Q: What chemical problem does this site pose?

A: The target, a GIY-YIG nuclease family protein from an unclassified Mesorhizobium, offers largely hydrophobic helices beside a loop. A minibinder must cover those greasy side chains while accommodating the polar groups among them. All structures and outcomes here are computed, not measured.

Q: Here is the target: MNSVFAKHASNVVELFHRLDDAIARGFLDKFPPEPGVYLFLEDGTPERIGRTNNLSQRLKNHLRQDHGSAAYAFKRARQKLGLKPTYRKGSGRKDLQKDPAFVEVFRAEIERLKTLSVKYVVVEDIAEQYLLEIYSAIEYGFALDEFGNH

And the 73-residue starting binder: QDTFEFRAPKNGITVIVELEGNKVSMRVRLPPDADPETRRLAKQIAERFKKLFKEVFGIDDFTVEYFSEDDSQ

Predicted complex (target, then binder):
């Protein structure tokens, strides 16, 4: 197990270069139903990294108007309205989806995603997916809110 | 014991991962003047590593320590 982690960690730099050099696609293009890592770019500027077991399904889910599917657009809508994440039961994401003012900003963020570029790499190994996601966030130095976590 | 280091020149974060048996010891170096956003990113990185080790390697014994180089200025 220890040598397996070290092997995957040593591969991450090459994987990052493959992601960085990948052909940029439109967010509405077709994507393979394969595991991997994806990168969102606005006008060539990276803004979000993520991993998935199914690139096709995950990228479609980012465009759904549902907080469980479109976590990134939801996060951006919350940020634009100056709202903080909450961990209180019964007062959070589900409540925001019922607020008409929030819903309008959330819809607008989903429409913005449709204008972005997407790069991806197919990565079958889950450890390498995690490591590439982490490494890329560090290397790109996103605005820290764009790391792909909540 | 295996040791792995990630360096991020742009935000000054360095992540050192030490794996010994079923225990992960992670040290995260921040710049002395790290702003709140950089500190938040460092915590997100640590949580992602924890998730990786738990879900892929079955390791729950994970510790993280944050530190900065001397600020003797």
């Amino acid at each position: 197990m220890n040598s397996v982690f070290a092997k995957h960690a040593s591969n991450v730099v090459e994987l990052f270069h493959r992601l960085d050099d990948a052909i940029a696609r439109g967010f509405l293009d077709k994507f393979p139903p394969e595991p991997g890592v994806y990168l969102f770019l606005e006008d060539g500027t990276p803004e979000r990294i993520g991993r998935t077991n199914n690139l096709s399904q995950r990228l479609k889910n980012h465009l759904r108007q549902d907080h469980g599917s479109a976590a990134y657009a939801f996060k951006r809508a919350r940020q634009k309205l100056g709202l903080k994440p909450t961990y209180r039961k019964g007062s959070g994401r589900k409540d925001l989806q019922k607020d008409p003012a929030f819903v309008e900003v959330f819809r607008a963020e989903i429409e913005r995603l449709k204008t972005l570029s997407v790069k991806y790499v197919v990565v079958e190994d889950i450890a390498e997916q995690y490591l590439l996601e982490i490494y890329s966030a560090i290397e790109y130095g996103f605005a820290l809110d764009e790391f792909g976590n909540h | 014991q295996d040791t792995f280091e990630f360096r991020a020149p742009k935000n000054g974060i360095t992540v050192i991962v030490e794996l010994e048996g079923n225990k992960v010891s992670m040290r995260v170096r921040l710049p002395p003047d790290a702003d709140p956003e950089t500190r938040r990113l460092a915590k997100q990185i640590a949580e992602r590593f924890k998730k990786l080790f738990k879900e892929v390697f079955g390791i729950d014994d994970f510790t993280v320590e944050y530190f900065s180089e001397d600020d003797s200025q």

What do the binder mutations K10N, in a loop, and E55K, in the helix, do?

A: Predicted binding is essentially unchanged, so the starting design stays. Position 10 only grazes the target either way. E55's hydrogen bond to target Y130 disappears, suggesting it is dispensable.

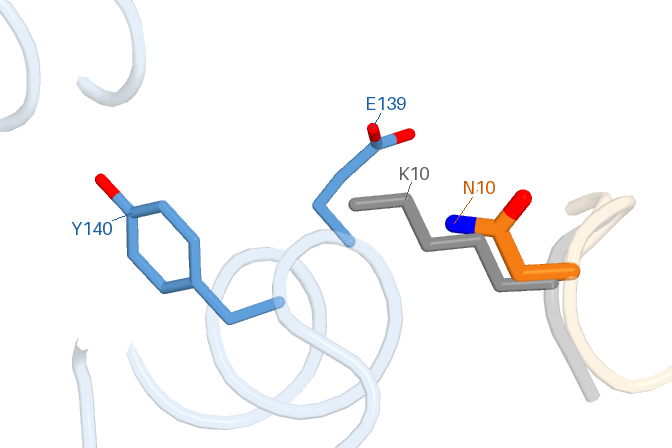
K10N near target E139 and Y140, with the old side chain gray, the new one orange and target residues blue. Dashes in these pictures mark polar contacts in a single prediction; a bond that most other predictions lack is treated as absent in the text.

Q: And F4M, in the first strand, with K10E?

A: Again predicted binding is about the same, and neither is kept. F4 rests against target F5 and A9, whereas methionine just brushes A9; E10 makes no lasting contact. The ring at position 4 seems optional.

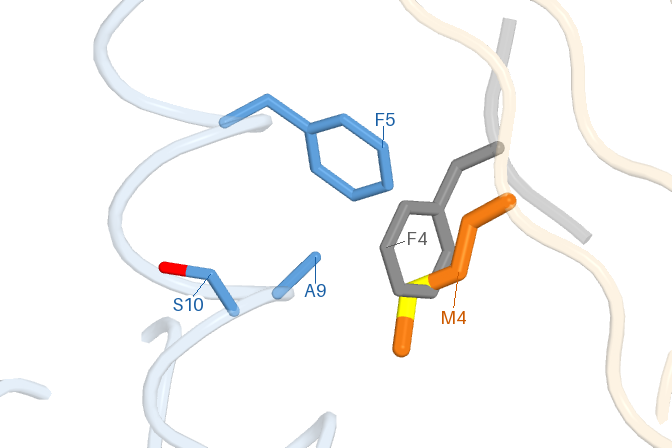
F4M beside target F5, A9 and S10.

Q: What about N11F in the loop, with L41E and F49Q in the helix?

A: This variant is predicted to bind far worse, and its placement is too uncertain to read contacts. Previously N11 grazed target G141, L41 met target L144 and F49 met target I134. Making two hydrophobic contacts polar is a plausible cause.

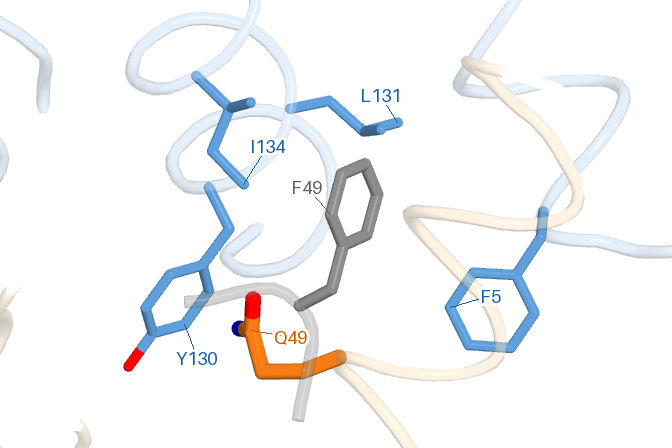
F49Q with target F5, Y130, L131 and I134.

Q: How do Q44S, in the helix, and E69A, in the tail, fare?

A: Predicted binding is greatly improved, and both enter the best design so far. Q44 hardly reached target L144; serine sits against target A143 and L144 and hydrogen-bonds to the L144 backbone. A short polar side chain probably lets the helix nestle against this loop. Position 69 makes no stable contact either way, though its share cannot be separated.

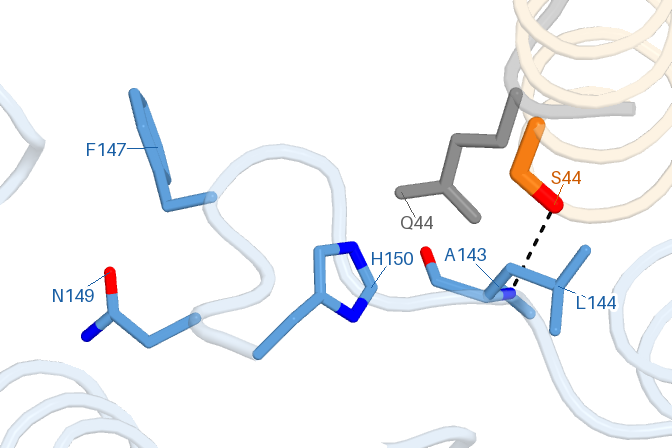
Q44S near target A143, L144 and F147.

Q: What follows from D2Y, in the first strand, with L41M?

A: Predicted binding is much the same, so neither carries forward. Position 2 trades target N2 for M1 and A6. M41 keeps leucine's contacts with target G141, F142 and A143 and adds I138, so another flexible hydrophobic side chain appears acceptable.

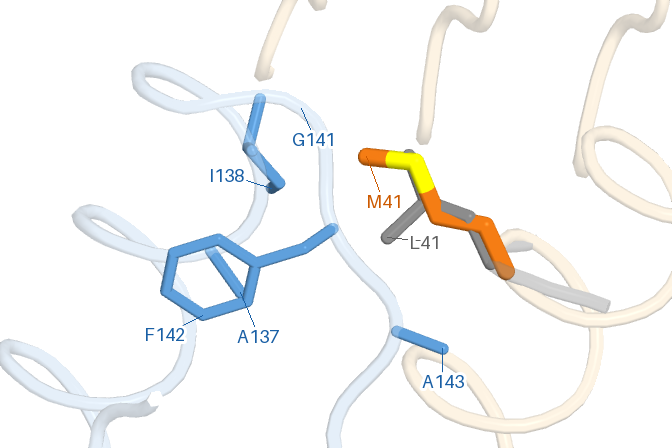
L41M among target A137, I138, G141, F142 and A143.

Q: And D2L with F4D?

A: The pair is predicted to bind worse. L2 leaves target N2 for F5 and A6, while D4 only skims the patch F4 covered, target F5, A6 and A9. A short, charged side chain may suit that nonpolar surface poorly.

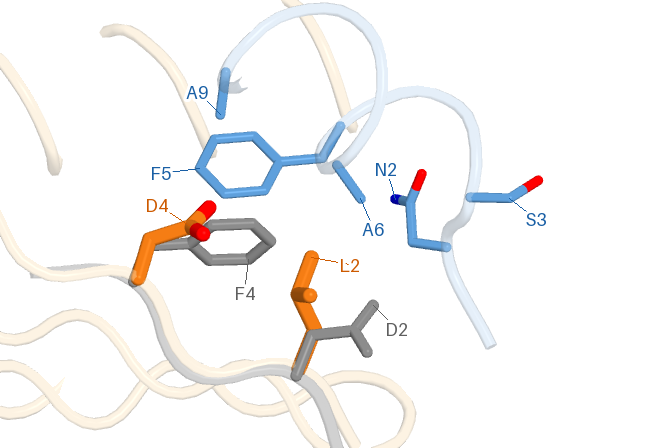
F4D and D2L near target N2, F5, A6 and A9.

Q: What happens with F4A and F6R in the strand, plus L52M in the helix?

A: Predicted binding is sharply reduced. A4 retains only target F5. F6 lay against target Y135 and I138; arginine keeps Y135, loses I138 and hydrogen-bonds to the target's A9 backbone. M52 exchanges target A127 for F5. Lost hydrophobic cover along the strand could explain the drop, but no mutation is isolated.

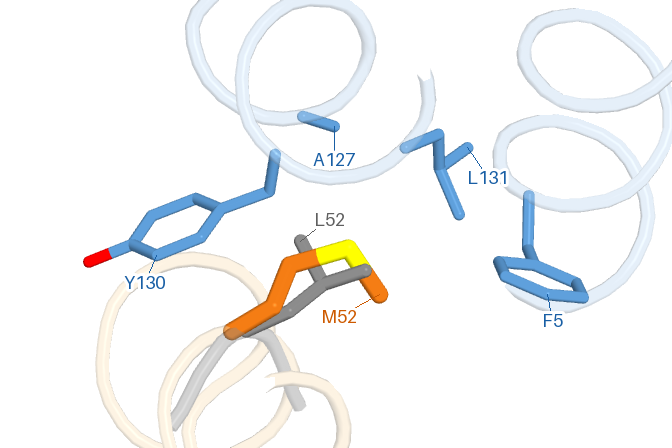
L52M beside target F5, A127, Y130 and L131.

Q: What about F53Y and F57W, late in the helix?

A: Together they are predicted to bind worse. Y53 keeps target F5 and adds a hydrogen bond to target N2. W57 keeps target M1 and F5 but loses V4 and A127, and binder V56 loses target Y130. The bulkier rings may disturb the fit.

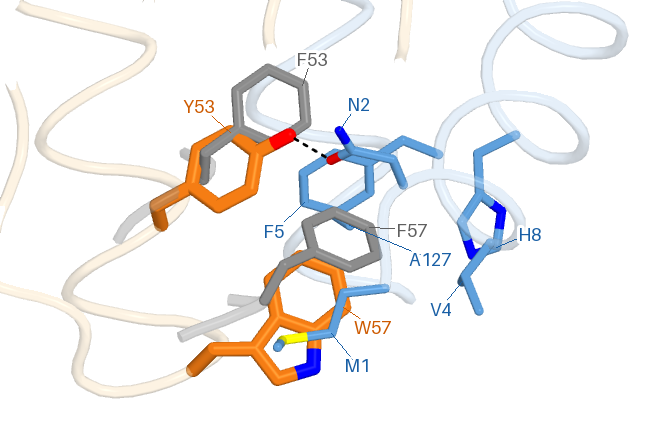
F57W and F53Y near target M1, N2, V4, F5 and A127.

Q: And K51R with F53E, in the same helix?

A: Predicted binding is reduced. Arginine leans on target Y130 as lysine did, but E53 almost loses target F5. Replacing ring-to-ring packing with a carboxylate is the likelier cost.

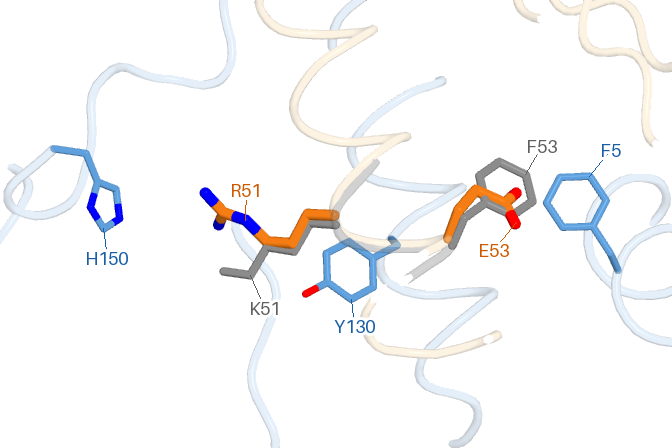
K51R and F53E with target F5, Y130 and H150.

Q: How do A8N, in the strand, and R40E, in the helix, fare?

A: This variant is predicted to bind better and becomes the best design so far. N8 keeps alanine's contact with target I138 and adds hydrogen bonds to the backbone of I138 and E139. E40 settles against target A143, which arginine only grazed. Asparagine's amide suits exposed backbone, though either mutation may contribute.

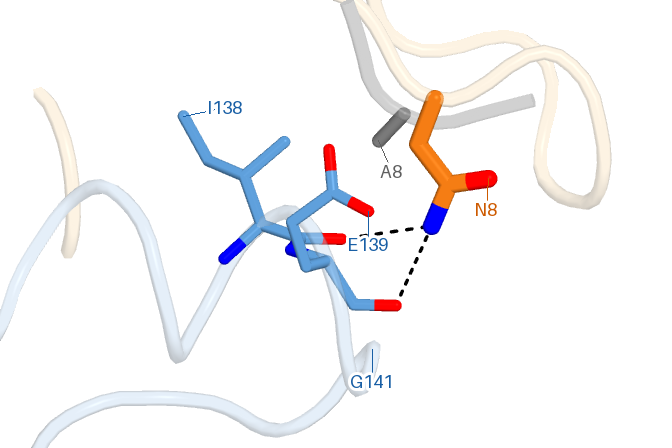
A8N beside target I138, E139 and G141.

Q: What do D2A and F4P do?

A: They reduce predicted binding. A2 forfeits the hydrogen bond D2 now makes to target N2. P4 keeps target F5 and A9 but loses A6. Proline also lacks a backbone NH and may distort the strand.

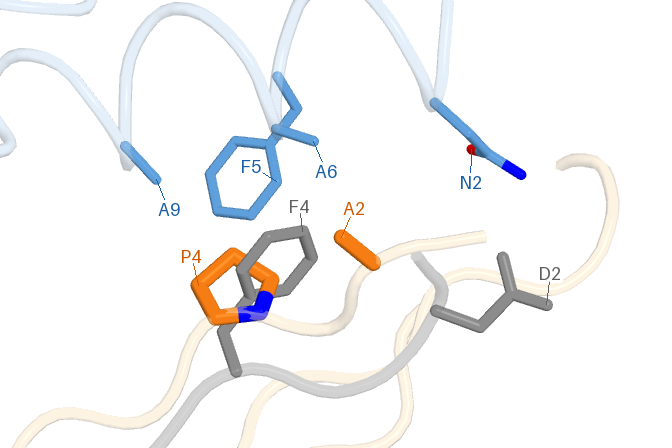
F4P and D2A near target N2, F5, A6 and A9.

Q: And F49W, L52S and V56Y, all in the helix?

A: Predicted binding is severely reduced, with no reliable placement of the binder. The original residues covered target I134, A127, Y130 and L131. Enlarging two while making L52 small and polar presumably spoils a close hydrophobic fit.

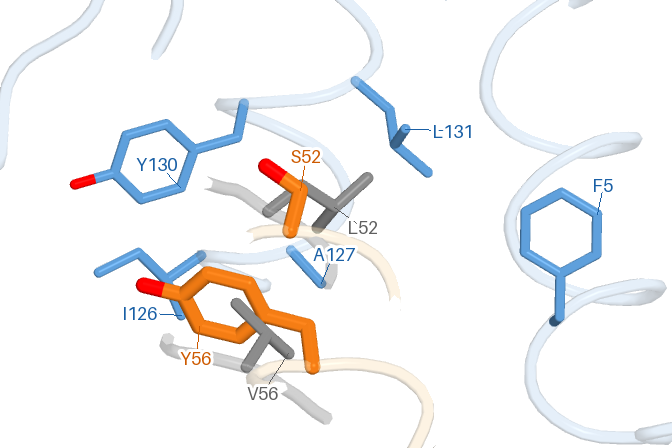
V56Y and L52S with target F5, I126, A127, Y130 and L131.

Q: What about F6W, N11G and F53I?

A: The variant is predicted to bind much worse. W6 keeps target Y135 but leaves I138 for V12, L131 and I134, and binder N8 loses its bond to the target's E139 backbone. G11 drops a marginal contact, while I53 still meets target F5. Tryptophan may displace the strand, although the blame is uncertain.

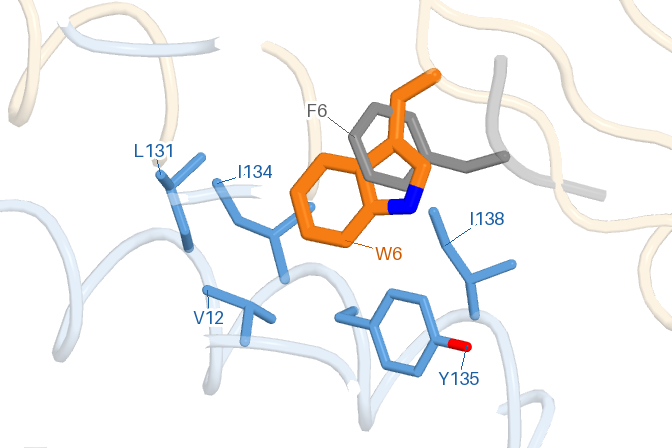
F6W among target V12, L131, I134, Y135 and I138.

Q: How do F4Q, K51E and F57Y fare?

A: Predicted binding is improved, and all three join the best design so far. Q4 loses target A6 but still covers F5 and A9. E51 adds a hydrogen bond to lysine's packing on target Y130, while binder E55 loses its own. Y57 gives up target M1, V4 and A127, keeps F5 and hydrogen-bonds to H8. These new polar partnerships may outweigh the lost packing, but no single mutation can be credited.

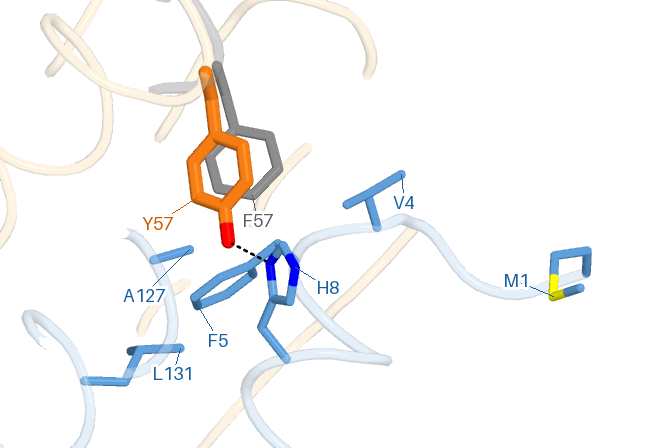
F57Y near target M1, V4, F5, H8 and A127.

Q: And Q1S, at the N-terminus, with L52M?

A: Predicted binding is effectively unchanged, and neither is retained. Position 1 has no stable contact before or after. M52 again swaps target A127 for F5 while holding Y130 and L131. That tolerance suggests the earlier loss alongside F4A and F6R came mainly from the strand.

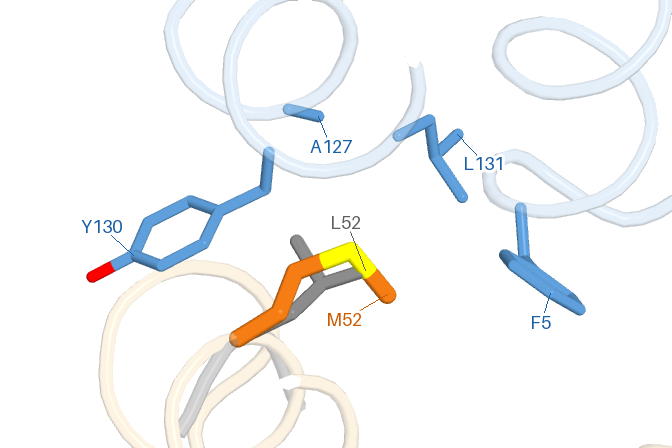
L52M against target F5, A127, Y130 and L131.

Q: What about R7M in the strand, with R48N and L52Q in the helix?

A: This combination is predicted to bind far worse. Position 7 remains peripheral. N48 loses arginine's salt bridge to target E133 and its packing on Y130, bonding instead to the target's D145 backbone. Q52 leaves target A127, reaches I134 and F147, and bonds to the Y130 backbone. These hydrogen bonds apparently cannot repay a lost charge pair and a polar group in hydrophobic surroundings.

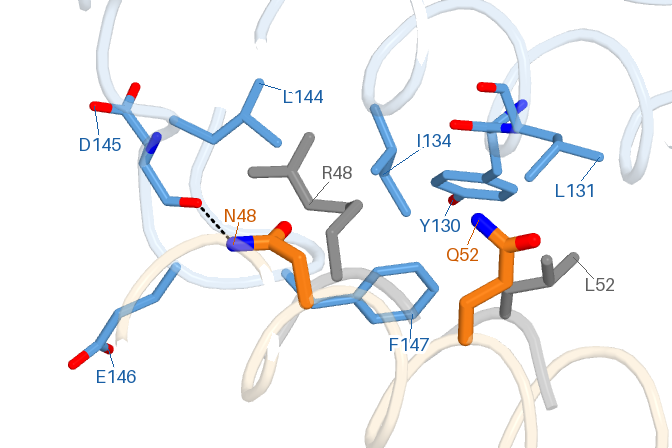
R48N and L52Q near target Y130, L131, I134, L144, D145 and F147.

Q: Which design is best overall?

A: The one carrying F4Q, A8N, R40E, Q44S, K51E, F57Y and E69A. It is predicted to bind far better than the start, with a confidently modelled interface.

Its sequence is: QDTQEFRNPKNGITVIVELEGNKVSMRVRLPPDADPETRELAKSIAERFKELFKEVYGIDDFTVEYFSADDSQ

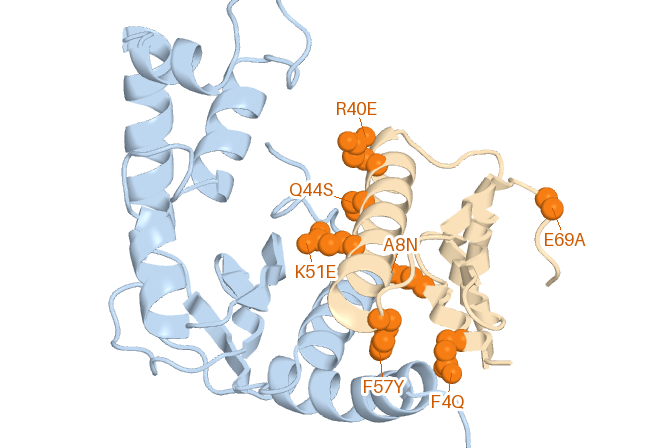
The final complex, with the target pale blue, the binder pale orange and side chains that differ from the start as orange spheres.

Q: What does this target want from a binder?

A: The predictions favor a closely fitted hydrophobic center: binder F6 against target Y135 and I138, F49 against L131 and I134, F53 against F5, and I45 and V56 along the target's helix. Binder positions 41 and 52 accept leucine or methionine.

Around that center, they favor polar side chains with definite partners: binder S44 and N8 for target backbone, R48 for target E133, E51 for target Y130 and Y57 for target H8. Binder position 4 accepts phenylalanine, methionine or glutamine.

Because mutations came in groups, the cautions are inferences: avoid charged or polar replacements in the center, tryptophan at binder positions 6, 49 and 57, aspartate, alanine or proline at 4, and losing the salt bridge from 48.